The target is a bacterial YdhG-like domain-containing protein.

Target sequence: MNLQEQIKEYITSQPEPKRSDMQELHRLIQEVMPACKLWFLDGKNSENKTVSNPNIGYGLHTIKYADGKTREFYQVGISANKTGISVYILGLNDKTYLAKAYGNKIGKASVTGYCIKFKTLKDINRDVLESAIRYGLEHKH

Starting nanobody (VHH) sequence: QLQLVESGGGLVQAGGSMRLSCAASRNIPFLSMGWHRQAPGKQRELVAKILLDDPDYADSVKGRFTISRDNTKNTVYLQMNSLKVEDTAVYYCAALDFLSFQEYWGQGTQVTVSS

All structures and binding effects described here are computed predictions, not measurements.

## Variant 1: positions 29 and 30

After Pro29Asp/Phe30Tyr in CDR1 (numbered sequentially along the chain), the binder is predicted to roughly match the affinity of the reference, meaning the best design so far, here the starting one.

Pro29 rests against target Ile63 and Tyr65, whereas Asp29 finds no lasting partner. Tyr30 keeps the contacts of Phe30 with target Ile63 and Phe73, loses Leu90 and adds a hydrogen bond to His61. Binder Phe98 also reaches target Tyr74. These gains and losses may cancel, and neither replacement is kept.

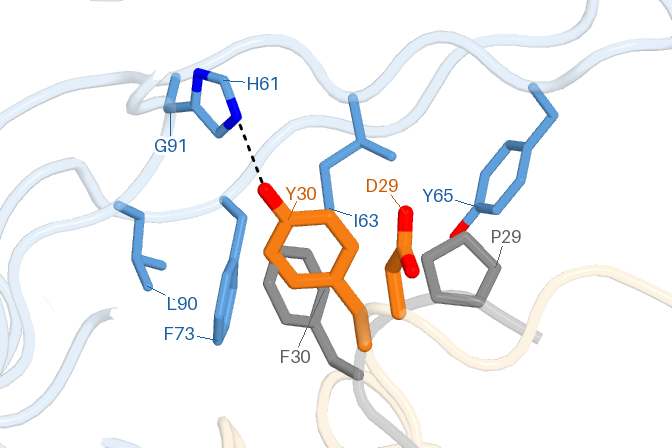
Pro29Asp/Phe30Tyr, with old side chains in gray, new ones in orange, and target residues including His61, Ile63, Tyr65 and Phe73 in blue. Only one of the repeated predictions is pictured each time, with dashes for its possible hydrogen bonds; the text follows the consensus of the predictions, so the two can differ.

## Variant 2: position 96

Carrying Leu96Ile in CDR3, the binder is essentially unchanged in predicted binding. Both isomers lie against target Val51, which suggests that this hydrophobic contact tolerates either branching pattern. Elsewhere, binder Leu52 loses target Tyr114 and binder Asp53 loses its salt bridge to target Lys95, at no evident cost. The reference keeps Leu96.

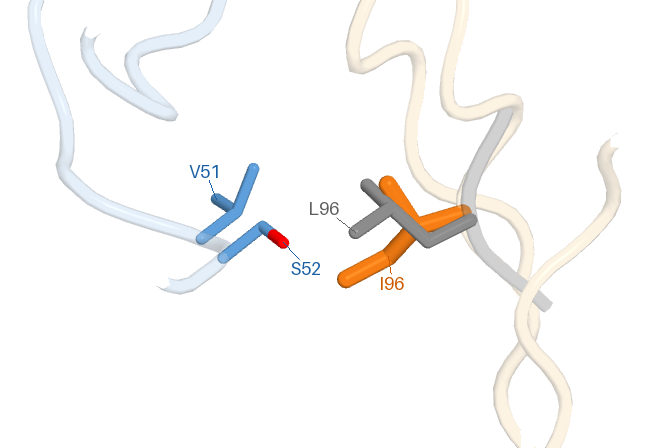
Leu96Ile beside target Val51 and Ser52.

## Variant 3: position 53

Asp53Leu, in CDR2, is predicted to give a looser binder than the reference and is set aside. Asp53 pairs with target Lys95, while the leucine variant cannot be placed reliably on the target. Leucine has neither the charge nor the hydrogen-bonding ability of aspartate. Since Leu96Ile loses the same salt bridge without penalty, the cost may reflect a wider need for polarity here.

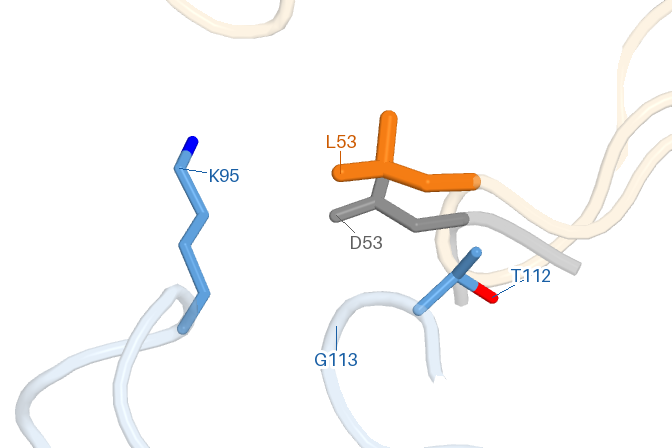
Asp53Leu near target Lys95, Thr112 and Gly113.

## Variant 4: position 100

The binder with Ser100Gly in CDR3 is expected to bind less avidly than the reference. Ser100 only grazes target Lys44, Asn45 and Arg71, and the variant has no dependable bound model, so contacts do not explain the loss. Serine may help shape the loop, which glycine would make more flexible. Ser100 stays.

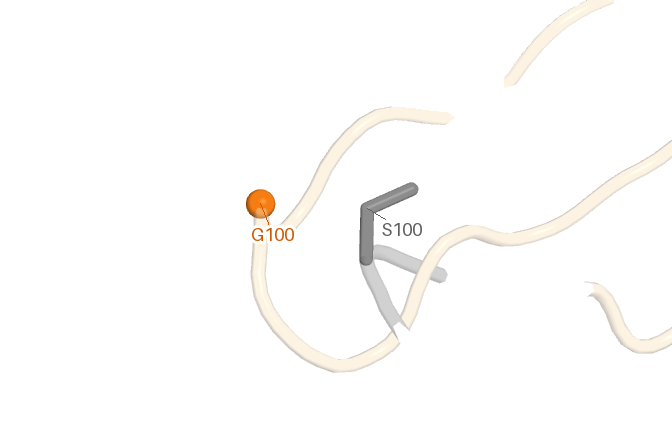
Ser100Gly, with no target residue near enough to be drawn.

## Variant 5: position 100

After Ser100Arg, the binder shows a predicted loss in affinity, and the replacement is dropped. Its placement on the target is uncertain. Arginine brings bulk and positive charge to a spot near target Lys44 and Arg71, but repulsion cannot be the general explanation at this position, because neutral glycine also does worse.

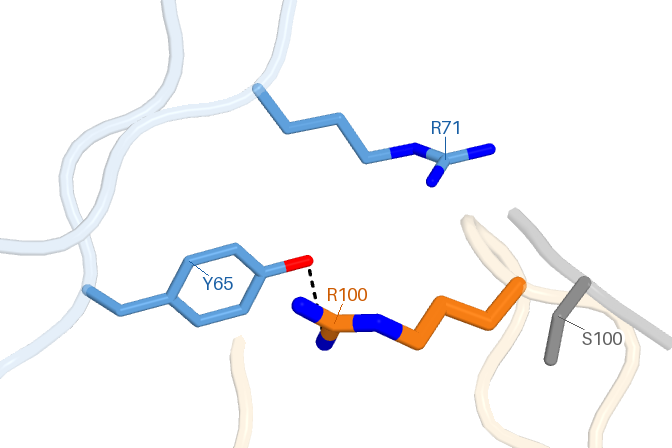
Ser100Arg with target Tyr65 and Arg71.

## Variant 6: positions 52 and 101

Carrying Leu52Thr/Phe101Thr, the binder is impaired in modelled binding. In the reference, Leu52 of CDR2 sits on target Tyr88, Leu90 and Tyr114, while Phe101 of CDR3 nestles among target Leu41, Gly43, Lys44, Asn45, Val51 and Ser52.

No clear binding geometry emerges for the variant. The smaller, more polar threonines probably cover these surfaces less well, although the loss cannot be assigned to either alone. Neither is kept.

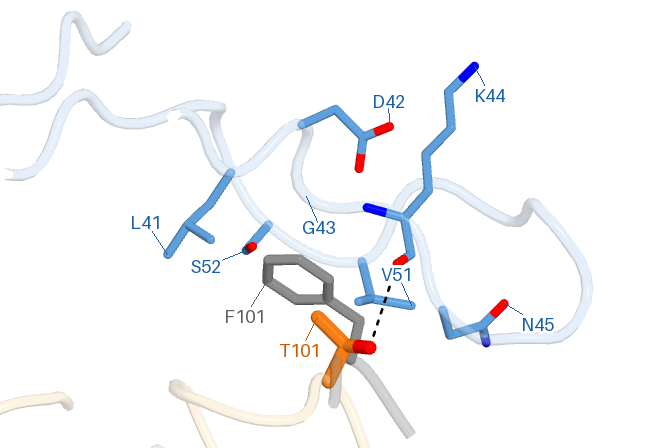
Phe101Thr among target Leu41, Gly43, Lys44, Asn45, Val51 and Ser52.

## Variant 7: position 53

The Asp53Phe variant is computed to bind more loosely than the reference. The carboxylate that pairs with target Lys95 gives way to an aromatic ring, whose contacts cannot be assigned with confidence. Together with the leucine result, this suggests that hydrophobic bulk is a poor substitute for a small polar group here. Asp53 remains.

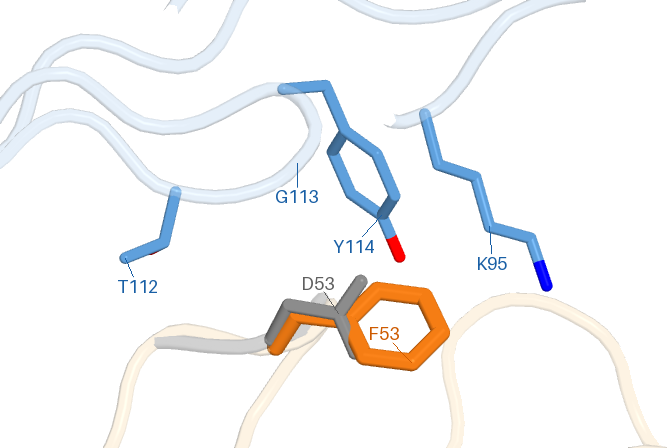
Asp53Phe near target Lys95, Thr112, Gly113 and Tyr114.

## Variant 8: position 53

The binder with Asp53Lys is expected to bind far less avidly than the reference, and it is not carried forward. No trustworthy complex is obtained. Lysine puts a positive charge where aspartate meets target Lys95, so attraction plausibly turns into repulsion. That would explain why it costs more than either neutral replacement.

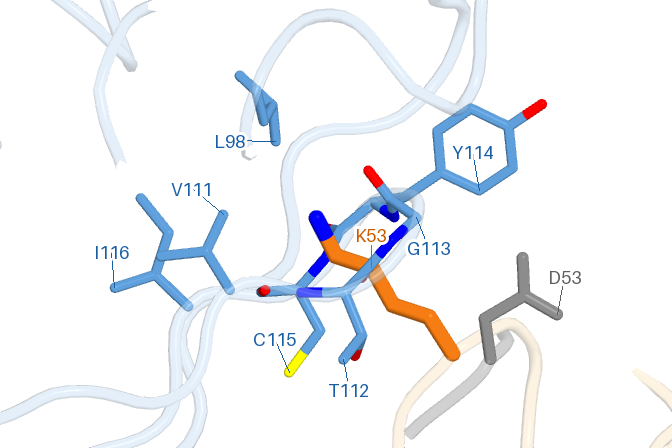
Asp53Lys laid onto the reference pose, near target Thr112, Gly113, Tyr114 and Cys115.

## Variant 9: position 52

After Leu52Arg, the binder shows a large predicted loss in affinity. Leucine suits the largely nonpolar patch of target Tyr88, Leu90 and Tyr114, whereas the arginine variant has no well-defined bound position. A likely reason is the cost of burying a charge with no acidic partner in that patch. Leu52 is retained.

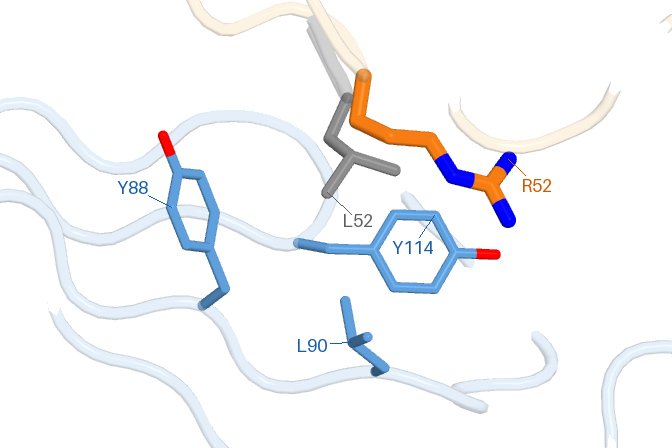
Leu52Arg beside target Tyr88, Leu90 and Tyr114.

## Variant 10: positions 57 and 101

Carrying Tyr57Lys/Phe101Trp, the binder is weaker in predicted binding, so the reference stands. Tyr57 in CDR2 has no persistent contact with the target, while Phe101 fits against target Leu41 and the neighbouring loop. The variant's own contacts are uncertain. Tryptophan may be too large for that site, but an indirect effect of Lys57 cannot be excluded.

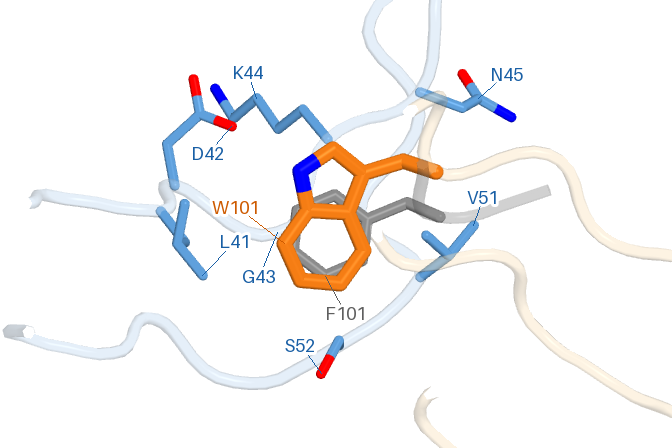
Phe101Trp among target Leu41, Gly43, Lys44, Asn45, Val51 and Ser52.

## Variant 11: position 100

Ser100Trp is predicted to loosen binding and is not adopted. A large ring replaces a side chain that only brushes the target, and no convincing bound arrangement results. With glycine, arginine and tryptophan all unfavourable, serine may matter through the conformation of the loop that holds binder Leu99 and Phe101 against the target.

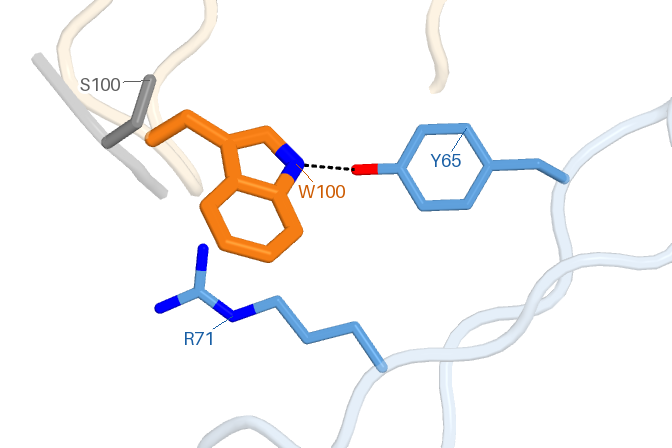
Ser100Trp with target Tyr65 and Arg71.

## Variant 12: positions 29 and 98

The binder with Pro29Phe/Phe98Met is expected to bind more avidly than the reference. Where Pro29 touches target Ile63 and Tyr65, Phe29 reaches target Tyr114. In CDR3, Met98 keeps the contact of Phe98 with target Phe73 but gives up Asn55.

Other contacts shift too. Binder Asn27 meets target Tyr65, binder Leu51 meets target Tyr88, and binder Asp53 trades its salt bridge with target Lys95 for a hydrogen bond to Thr112. The new ring and the flexible methionine may let the loops settle more closely, but their contributions cannot be separated. This variant becomes the reference.

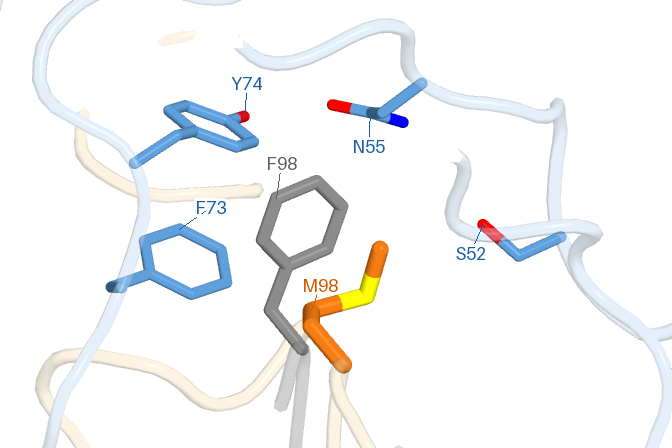
Phe98Met with target Ser52, Asn55, Phe73 and Tyr74.

## Variant 13: position 52

After Leu52Trp, predicted affinity is about level with that of the new reference. Trp52 keeps target Tyr88 and Leu90, loses Tyr114 and adds Phe73 and Tyr74. Binder Phe30 meanwhile exchanges target Leu90 for Arg71. The patch appears to accept a larger hydrophobic side chain without rewarding it, and the reference keeps Leu52.

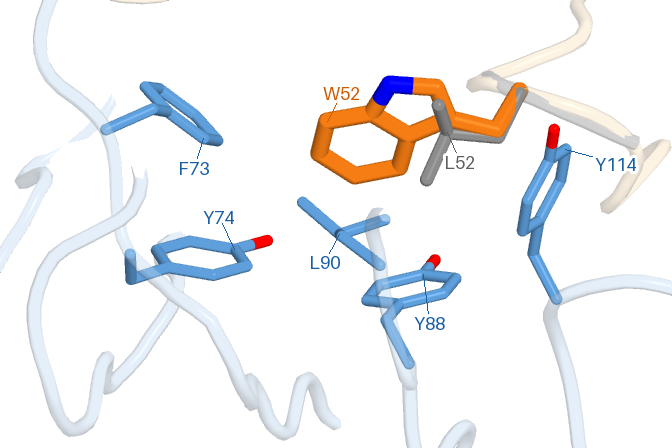
Leu52Trp with target Phe73, Tyr74, Tyr88, Leu90 and Tyr114.

## Variant 14: positions 54 and 97

Carrying Asp54Phe/Asp97Tyr, the binder is severely impaired in computed binding. In the reference, Asp54 of CDR2 forms hydrogen bonds to target Ser86 and Tyr88, lies against Tyr88 and Cys115, and makes a salt bridge with Lys117. Asp97 of CDR3 pairs with target Arg71.

The variant cannot be positioned with confidence. Neither aromatic residue can form those salt bridges, which probably contributes to the loss, though each replacement's share is unknown. Both aspartates stay.

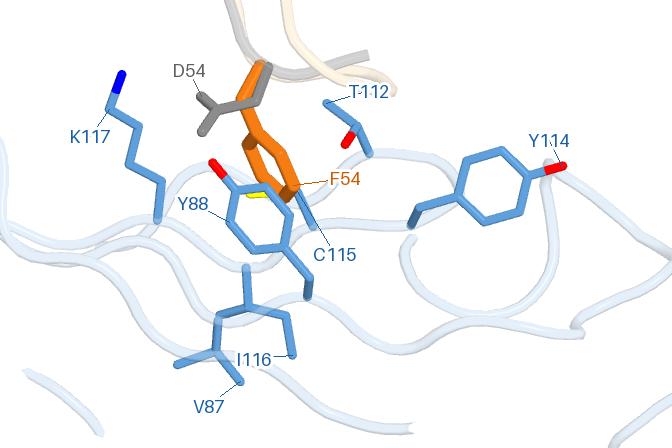
Asp54Phe laid onto the reference pose, near target Tyr88, Thr112, Cys115 and Lys117.

## Variant 15: position 103

Glu103Phe, in CDR3, is predicted to give a tighter binder than the reference. Both side chains touch target Val51, and a nonpolar ring is plausibly a better partner for valine than a charged glutamate. Elsewhere, binder Leu52 loses target Tyr114, and binder Asp53 exchanges its earlier hydrogen bond and packing with target Thr112 for a backbone hydrogen bond. Phe103 joins Phe29 and Met98 in the reference.

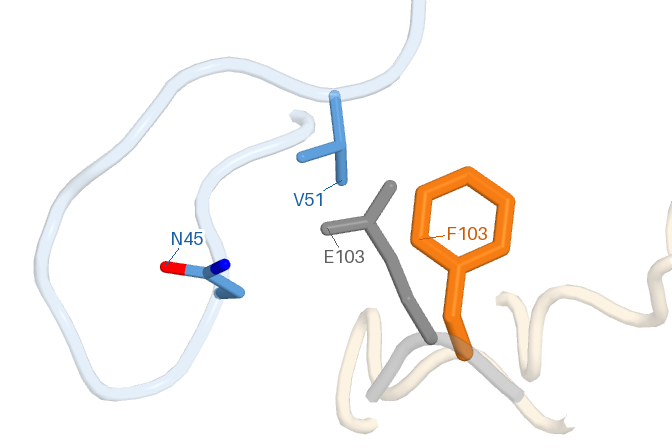
Glu103Phe beside target Asn45 and Val51.

## Variant 16: position 30

The binder with Phe30Ile is expected to bind far more avidly than the reference. Phe30 touches target His61, Ile63, Phe73 and Leu90, while Ile30 keeps Ile63 and Phe73 and adds Arg71. Binder Phe29 now also reaches target Ile63 and Leu90, and binder Leu52 gains target Tyr74. The smaller, branched side chain seems to leave room for the neighbouring ring, so its benefit may depend on Phe29. The replacement is kept.

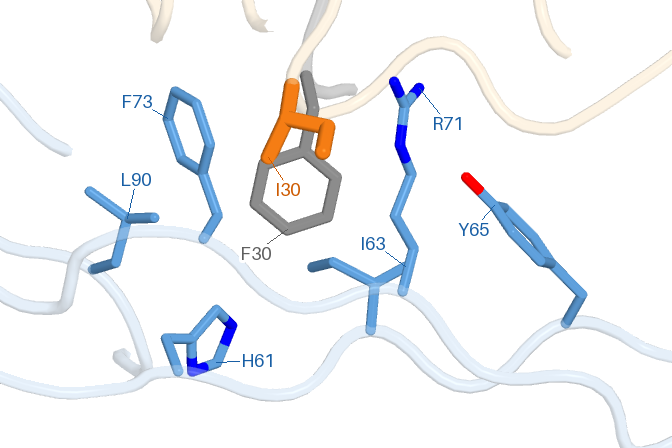
Phe30Ile with target His61, Ile63, Tyr65, Arg71, Phe73 and Leu90.

## The resulting design

The best design overall carries Pro29Phe/Phe30Ile/Phe98Met/Glu103Phe. It is predicted to bind far better than the starting nanobody, and its interface is modelled with confidence.

Final sequence: QLQLVESGGGLVQAGGSMRLSCAASRNIFILSMGWHRQAPGKQRELVAKILLDDPDYADSVKGRFTISRDNTKNTVYLQMNSLKVEDTAVYYCAALDMLSFQFYWGQGTQVTVSS

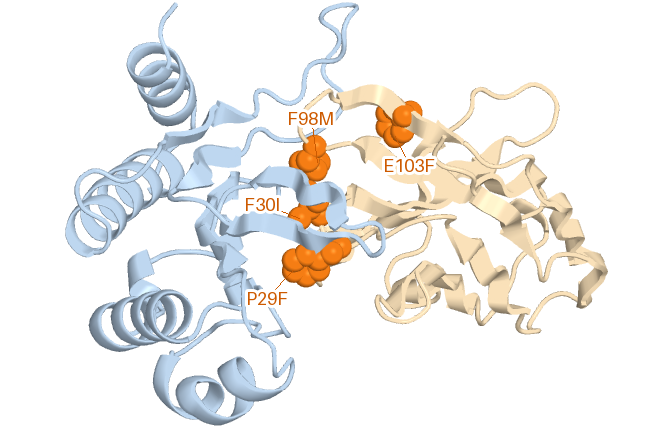
The whole final complex, with the target in pale blue, the binder in pale orange and the side chains that differ from the start as orange spheres.

## What the target wants from a binder

The predictions favour well-fitted hydrophobic side chains over target Ile63, Phe73, Tyr88, Leu90 and Tyr114. In the binder, that means an aromatic ring at 29 beside a compact aliphatic residue at 30, supported by Leu51, Leu52, Met98 and Leu99. Around target Val51, they favour leucine or isoleucine at binder position 96 and phenylalanine at 101 and 103, although 101 is varied only alongside other positions.

They also favour aspartates at binder positions 53, 54 and 97, facing target Lys95, Lys117 and Arg71 respectively, with the most direct evidence for 53. Serine is preferred at 100 despite its slight contact.

Predicted binding suffers most from a positive charge at binder position 52 or 53, or from replacing Asp54 and Asp97 together with aromatic residues. Hydrophobic side chains at 53 and glycine or bulky residues at 100 are also best avoided.